Substitutions in an antibody Fv against ribosome-binding factor A

The target was ribosome-binding factor A from Alphaproteobacteria: MLLKTNNNRLLRVGENIRAVLSKHIIANELYIKHLKNVIITITEVRPSKDLKNAKVFVSSVGGNEEVVAEALNSSSSYFSKLVAKEIKTKYTPKLHFFPDLIHKRAYLINKIINENEGK

The starting Fv, numbered sequentially along each chain: VH: QVQLQESGPGLVKPSETLSLTCSVSGGSIENYRWTWIRQPPGKGLEWVGYIIYDGDSNYNPSLKSRITISVAPSKNHFSLELTSMTAADTAVYYCARSFETPYRIFWYWGQGTLVTVSS VL: DIVMTQSPVSLPVTPGEPASISCNSSQSLLDSRGVDVLDWYLQKPGQSPKLMIYLALIRIFGVPDRFSGSGSGTDFTLKISRVEAEDVGVYYCMQSLQLPLTFGPGTRVDIK

This is the structural model for those sequences.
Amino acid sequence: MLLKTNNNRLLRVGENIRAVLSKHIIANELYIKHLKNVIITITEVRPSKDLKNAKVFVSSVGGNEEVVAEALNSSSSYFSKLVAKEIKTKYTPKLHFFPDLIHKRAYLINKIINENEGK
Amino acid sequence: QVQLQESGPGLVKPSETLSLTCSVSGGSIENYRWTWIRQPPGKGLEWVGYIIYDGDSNYNPSLKSRITISVAPSKNHFSLELTSMTAADTAVYYCARSFETPYRIFWYWGQGTLVTVSS
Amino acid sequence: DIVMTQSPVSLPVTPGEPASISCNSSQSLLDSRGVDVLDWYLQKPGQSPKLMIYLALIRIFGVPDRFSGSGSGTDFTLKISRVEAEDVGVYYCMQSLQLPLTFGPGTRVDIK
């Protein structure tokens, strides 16, 4: 029961971080100069149990996910500060951006199915 | 932009130890598998091994007793030592990087450096 | 070790014609999430390998859509719908489902 409560807390923290990052990535695309014309989606955030770190998974349209993740990692401290400010945590989580290759694969498969159905 | 550059001697005598360094620019050393791959002239590609930031390494069993891969995080370098060199070890040596995910996809490769084993 | 094979060894092509490269693995490359853990690299003469297609299906952004990957399990194909001169080189498949990582022996694509 306590372990389930801790897991639910991590899930809530992860979703809160995802929402903050999603809002600010749209507003701050100029800080990410190598990602012009790239649509970036924050698909999932997995905080560590001690909340000092978080893995942030990203997908993209118009770019390569590994290039996107690397560019976001170059601005990691900026995004970490935005998260700490908006969520009002005692710890500023260090953010580690990773490509979400599963989401990308699923997106491409669904796109092919929809186009083949004609609808 | 992330760039990987191999450096080291181009000529190694039989029975001696090869020492190569891969310099990483434009990115962090965390969150990645730092990999060595080699290619004998006119032949295919062979995975040598990798290391991750916390020092865990995995080596190709065909070379296992002769390999040491290490990382110097403060200098953004990782290295390969291969002992007891023979003519069969003559190859172009590439460093490569993948994200620390279940999928070892090599998006970034160095230019490669030819190492010749000759008396 | 997972043994990777490729066919043909050499593939001379006429510009504008299609090309097809097969890759076969000694055991299934399908992981527990239903993903085929197979990647395709192109090595142009004098260059390091470049990733073209990953996880069997996904083309790297910037790779022309004349390239496509297909297959599942143990049998995989890379197709080029209309070969161009810039497509010359050696194509390698690689499995990364398990260690040691293993590459196919390569398929050389040349213009006739």

All structures and binding outcomes here were computed by a model, and none was measured experimentally.

The first variant was light-chain Leu57→Ala/Ile58→Thr in CDR-L2. Leu57 had rested on target Ile109, and Ile58 on target Lys104, Arg105 and Leu108. Predicted binding was about the same, so the starting design remained the reference, the best design so far. Ala57 lost touch with the target and Thr58 only grazed Arg105, while light-chain Leu55 picked up target Leu101, possibly offsetting the loss.

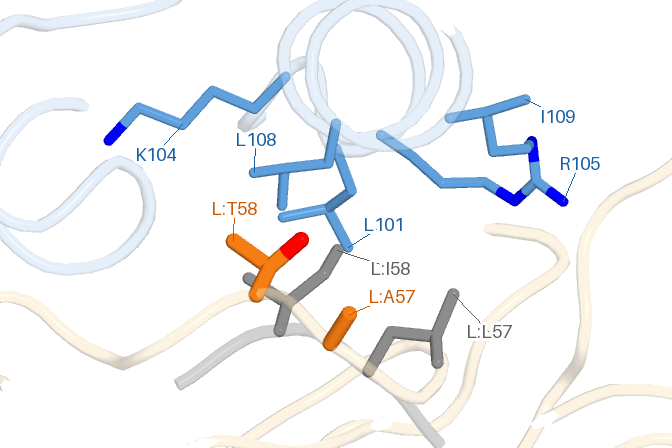
Light-chain Leu57→Ala/Ile58→Thr near target Lys104, Arg105, Leu108 and Ile109, with old side chains gray, new ones orange and target residues blue. These views use one predicted model apiece and draw its polar contacts as dashes; the text follows the consensus of the predictions, so the two can differ.

Heavy-chain Gly27→Asn/Arg97→Leu changed two neighbors of target Glu70: Gly27 had brushed it, and Arg97 had formed a salt bridge with it. This variant was predicted to bind more weakly. Asn27 gained a backbone hydrogen bond to Glu70 and contact with target Ser74, but Leu97 made no lasting contact. Losing the charge pair was a plausible cause, though neither substitution was tested alone.

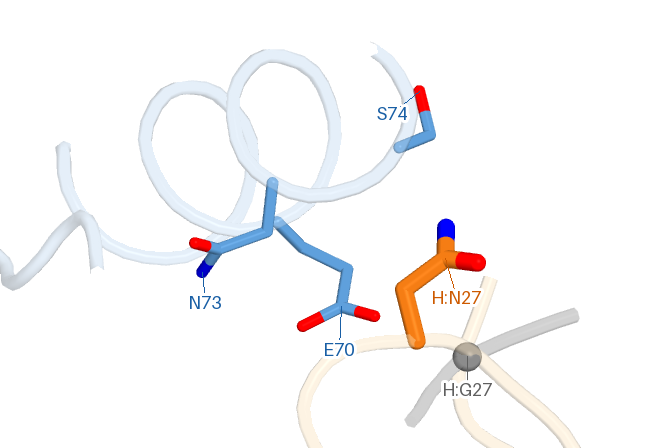
Heavy-chain Gly27→Asn beside target Glu70, Asn73 and Ser74.

Light-chain Leu57→Phe put a ring in place of the leucine lying against target Ile109. It came out ahead in the prediction and became the reference. Phe57 kept Ile109 and also reached target Arg105, which gained a hydrogen bond to the backbone of light-chain Gly34. The broader side chain probably covered more of this helix, since an aromatic face suits both isoleucine and the long arm of arginine.

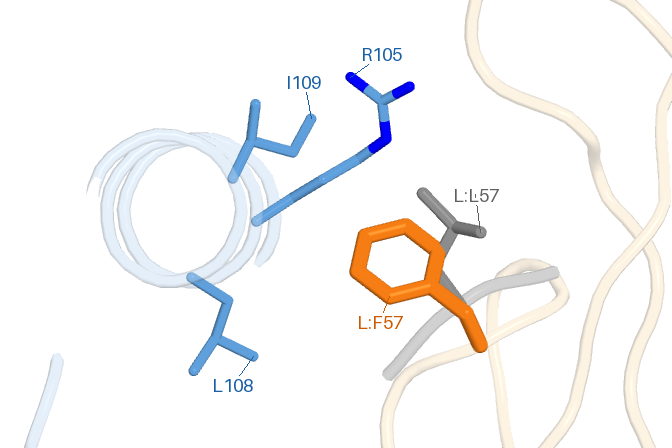
Light-chain Leu57→Phe with target Arg105, Leu108 and Ile109.

Light-chain Phe61→Tyr altered a residue that lay over target Gly62 and Gly63 and hydrogen-bonded through its backbone to target Asn64. The prediction hardly moved, and Phe61 stayed. Tyrosine made the same contacts, so its hydroxyl apparently added nothing.

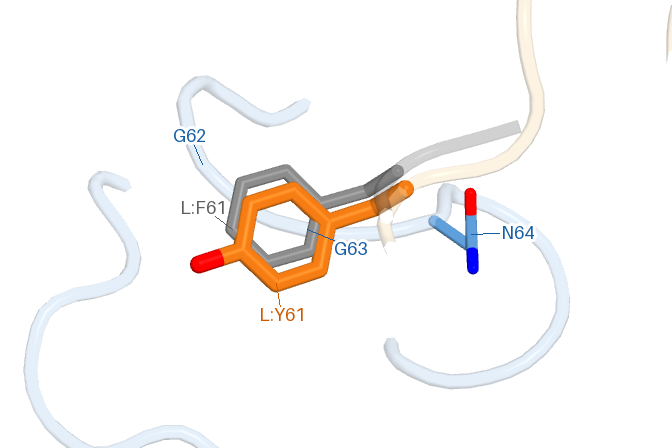
Light-chain Phe61→Tyr at target Gly62, Gly63 and Asn64.

In CDR-H1, heavy-chain Asn31→Gly removed a side chain that hydrogen-bonded to target His96 and packed against both it and Phe98. The variant fell behind in the prediction. Glycine kept only a faint contact with Phe98, suggesting that the amide's bond and fit against this target strand mattered.

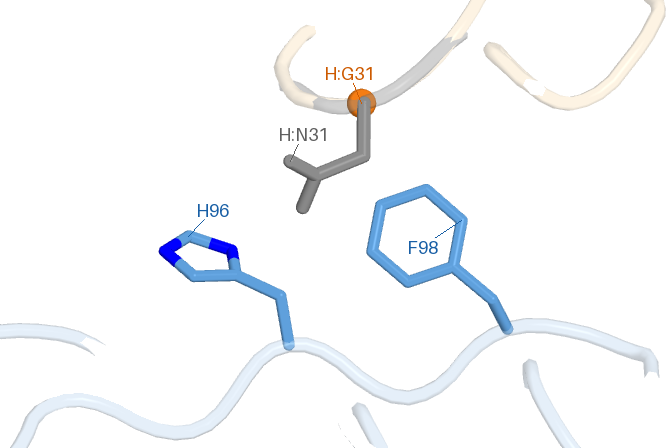
Heavy-chain Asn31→Gly opposite target His96 and Phe98.

Light-chain Ile58→Asp placed a charge where isoleucine had touched target Arg105 and Leu108. Weaker binding was predicted. Asp58 formed a salt bridge with Arg105, and light-chain Leu55 gained a backbone hydrogen bond to it. However, the Leu108 contact disappeared, light-chain Gly34 and Val35 let go of Arg105, and light-chain Phe57 left target Ile109. An exposed charge pair seemingly could not repay that disruption.

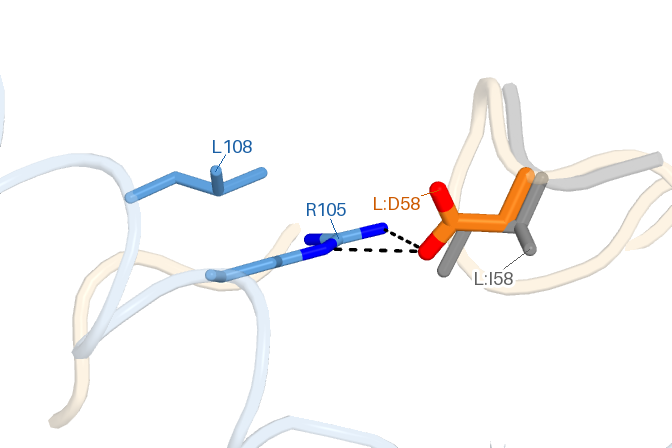
Light-chain Ile58→Asp next to target Arg105 and Leu108.

Next came heavy-chain Arg33→Val/Phe99→Trp. Arg33 had no consistent target contact, whereas Phe99 in CDR-H3 sat among target Glu66, Ala69, Phe98 and Pro99. The pair came out behind the reference in the prediction. Trp99 touched the same residues and Val33 touched none. Heavy-chain Tyr108 gained a hydrogen bond to Glu66, while light-chain Phe61 traded its bond to target Asn64 for packing. These contacts did not clearly explain the decline.

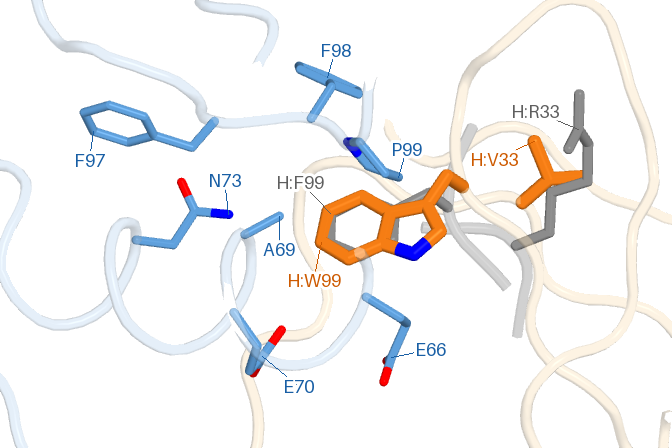
Heavy-chain Arg33→Val/Phe99→Trp, with target Glu66, Ala69, Phe98 and Pro99.

Heavy-chain Phe99→Trp, at that same patch, was then paired with light-chain Ala56→Val, where alanine had no steady target contact. Predicted binding was level with the reference, and neither was kept. Trp99 retained the phenylalanine's partners, and Val56 found none. Heavy-chain Thr101, Trp107 and Tyr108 gained contacts, but light-chain Phe61 lost the target's Gly62–Asn64 loop. Tryptophan thus seemed tolerable, hinting that Arg33→Val had been the liability before.

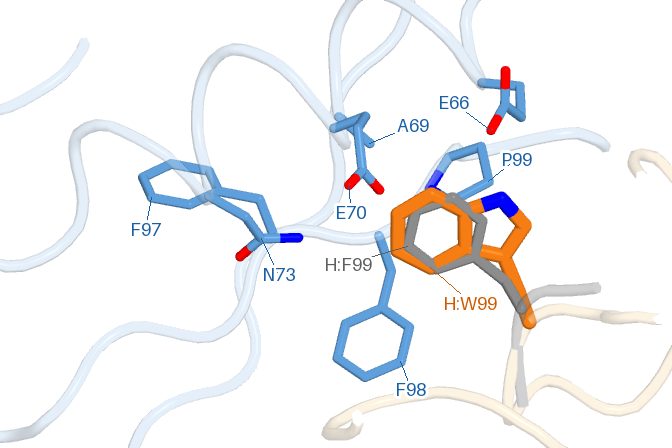
Heavy-chain Phe99→Trp amid target Glu66, Ala69, Phe98 and Pro99.

Heavy-chain Phe99→Trp/Trp107→Ser combined the same ring enlargement with the removal of a tryptophan that had leaned on target Asn64 and Glu66. This variant was predicted to bind more tightly, and both substitutions entered the reference. Trp99 and Ser107 each hydrogen-bonded to Glu66, and Trp99 added target Glu70 to its packing. Heavy-chain Thr101 and Ile105 and light-chain Val35 reached target Phe98, Leu101 and Ile102, respectively. Heavy-chain Val2 and Tyr32 loosened from Glu70, and light-chain Phe61 lost its hydrogen bond. Since Trp99 had brought no gain in its other pairings, the small serine may have let it settle with both donors facing the carboxylate, but serine was never tested alone.

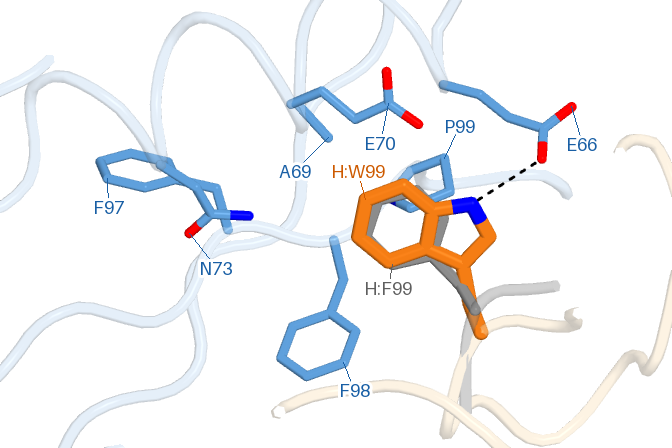
Heavy-chain Phe99→Trp with target Glu66, Ala69, Glu70, Phe98 and Pro99.

Heavy-chain Ser107→Asp and light-chain Tyr54→Phe replaced that donor to target Glu66 and a framework ring resting on target Leu101. The variant was predicted to bind far more weakly. Phe54 still met Leu101, but Asp107 sat close to target Glu66 and Glu70, and heavy-chain Trp99 lost its hydrogen bond. Repulsion between acids was the likeliest explanation, although the missing tyrosine hydroxyl could have contributed.

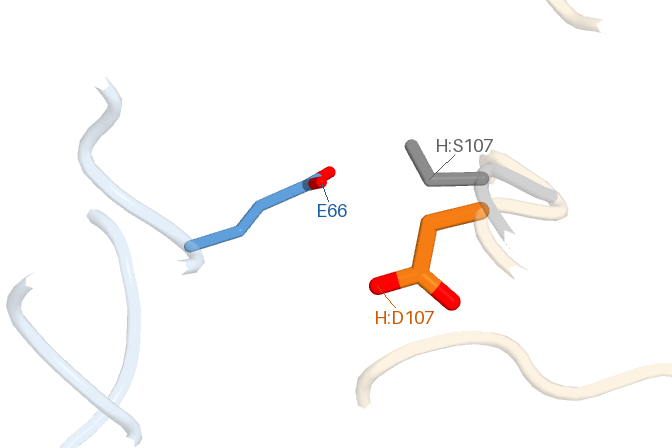
Heavy-chain Ser107→Asp beside target Glu66.

Heavy-chain Tyr32→Lys was tried with light-chain Phe57→Ile. Tyr32 by now only skimmed target Glu70, while Phe57 covered target Arg105 and Ile109. The prediction showed little difference, and the reference stood. Lys32 formed a salt bridge with Glu70, heavy-chain Ser28 bonded to it through the backbone, and heavy-chain Arg97 paired with target Glu66. Ile57 barely reached Arg105, so gains at the acidic patch may have cancelled lost packing.

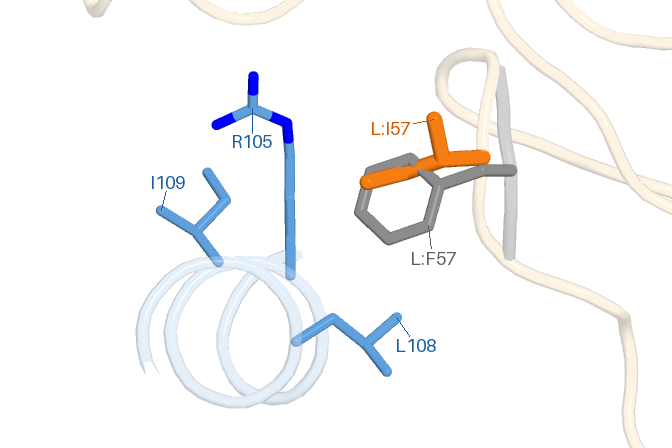
Light-chain Phe57→Ile near target Arg105, Leu108 and Ile109.

In heavy-chain Glu100→Phe with light-chain Val35→Gln, the glutamate had grazed target Phe98 and the valine had packed against target Ile102 and Arg105. The combination came out behind in the prediction. Phe100 made only glancing contact with target Lys55 and Phe98. Gln35 kept valine's partners and hydrogen-bonded to Arg105, and light-chain Tyr54 bonded to the backbone of target Leu101. The extra bonds brought no net benefit, and the contacts left the loss unexplained.

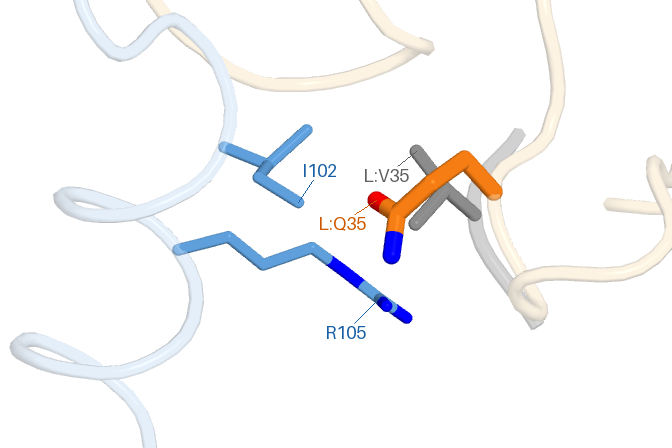
Light-chain Val35→Gln against target Ile102 and Arg105.

Heavy-chain Tyr32→Asp/Trp99→Leu exchanged the tyrosine at the edge of target Glu70 and the tryptophan spanning target Glu66, Ala69, Glu70, Phe98 and Pro99. Predicted binding was much weaker. The model could not place the Fv reliably, so no new contacts could be read. An acid near Glu70 and a smaller side chain unable to bond to Glu66 were both plausible causes.

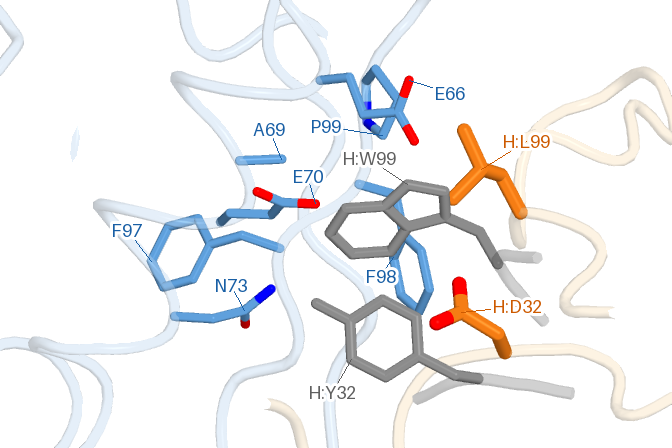
Heavy-chain Tyr32→Asp/Trp99→Leu, with target Glu66, Ala69, Glu70, Phe98 and Pro99.

Light-chain Leu55→Asp changed a leucine that packed against target Leu101. This variant landed far behind in the prediction. Asp55 left Leu101 and merely brushed target Arg105. Heavy-chain Tyr103 gained contacts with Leu101, but heavy-chain Ile105 lost it, and light-chain Val35 lost target Ile102. A carboxylate probably fitted poorly in this hydrophobic cluster and unsettled its neighbors.

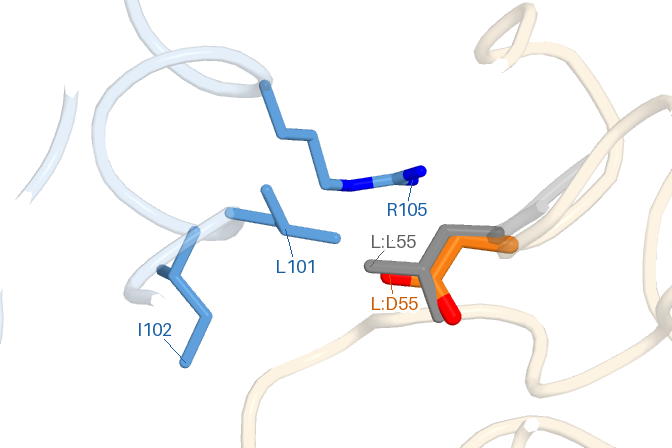
Light-chain Leu55→Asp near target Leu101, Ile102 and Arg105.

Heavy-chain Arg97→Asp/Ser107→Gly replaced the salt-bridge partner of target Glu70 and a hydrogen-bond donor to target Glu66. The model predicted far weaker binding. Asp97 had no stable contact, and Gly107 scarcely touched Glu66. Each glutamate lost a partner while another acid arrived nearby, which likely accounted for the drop.

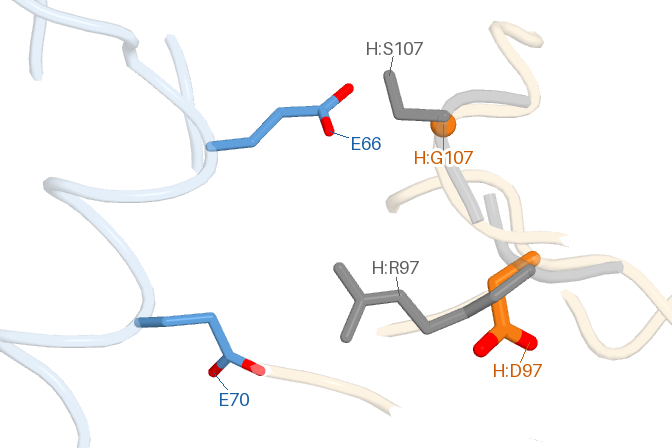
Heavy-chain Arg97→Asp/Ser107→Gly with target Glu66 and Glu70.

Light-chain Leu99→Phe altered a CDR-L3 residue with no regular target contact. Predicted binding was essentially unchanged, and leucine stayed. Phenylalanine made no contact either, presumably because the position lay too far from the target.

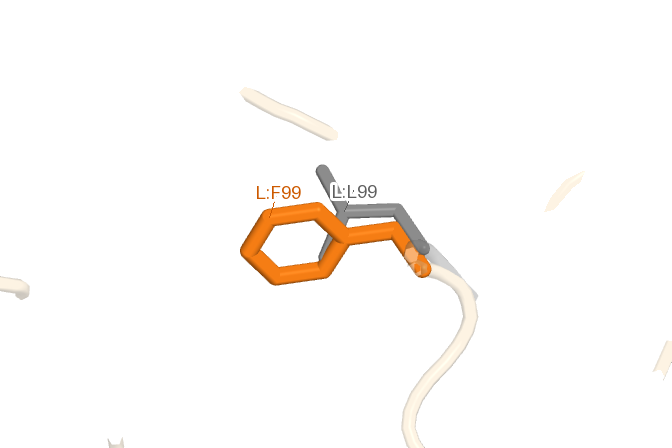
Light-chain Leu99→Phe, with no target residue close enough to draw.

Heavy-chain Arg97→Ser/Trp99→Val shortened the arginine paired with target Glu70 and the tryptophan bonded to target Glu66. It came out well behind in the prediction, by a large margin. Ser97 did not engage the target. Val99 still touched target Glu66, Phe98 and Pro99, but lost the hydrogen bond and the packing on Ala69 and Glu70. Heavy-chain Tyr32 regained its bond to Glu70, apparently too little to compensate.

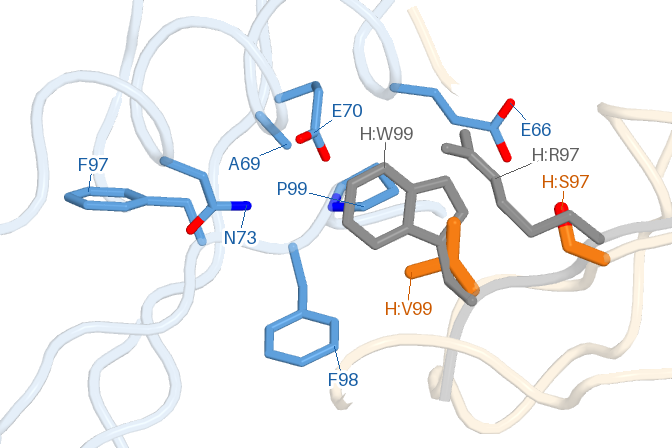
Heavy-chain Arg97→Ser/Trp99→Val facing target Glu66, Ala69, Glu70, Phe98 and Pro99.

The best design overall carried light-chain Leu57→Phe and heavy-chain Phe99→Trp/Trp107→Ser. It was predicted to bind far more tightly than the starting Fv, with a confidently modelled interface.

Its sequence was: VH: QVQLQESGPGLVKPSETLSLTCSVSGGSIENYRWTWIRQPPGKGLEWVGYIIYDGDSNYNPSLKSRITISVAPSKNHFSLELTSMTAADTAVYYCARSWETPYRIFSYWGQGTLVTVSS VL: DIVMTQSPVSLPVTPGEPASISCNSSQSLLDSRGVDVLDWYLQKPGQSPKLMIYLAFIRIFGVPDRFSGSGSGTDFTLKISRVEAEDVGVYYCMQSLQLPLTFGPGTRVDIK

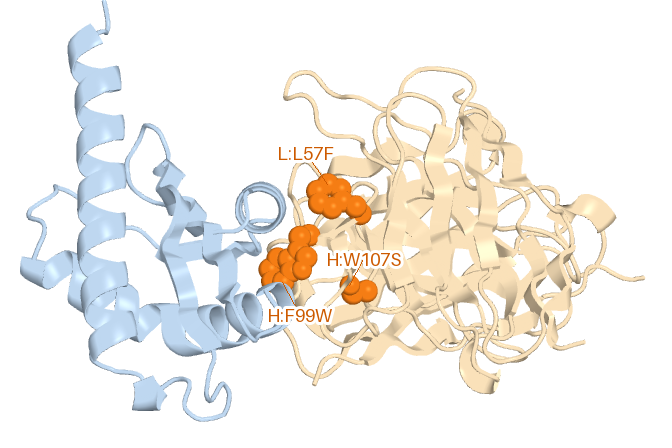
The final complex, with the target pale blue, the binder pale orange and the side chains that differ from the start as orange spheres.

At target Glu66 and Glu70, the predictions favored positive charge and hydrogen-bond donors: heavy-chain Arg97, and a large Trp99 that also covered target Ala69, Phe98 and Pro99, paired with a small Ser107. On the nearby strand, they favored keeping heavy-chain Asn31 against target His96 and Phe98. Along the target helix from Leu101 to Ile109, they favored nonpolar packing from light-chain Leu55 and Ile58 and an aromatic ring at light-chain 57.

The predictions argued against aspartate at light-chain 55 or 58, even when it paired with target Arg105. Variants that put an acid at heavy-chain 32, 97 or 107, removed Arg97 or shrank Trp99 to leucine or valine all fell behind too, although each carried another substitution that could share the blame.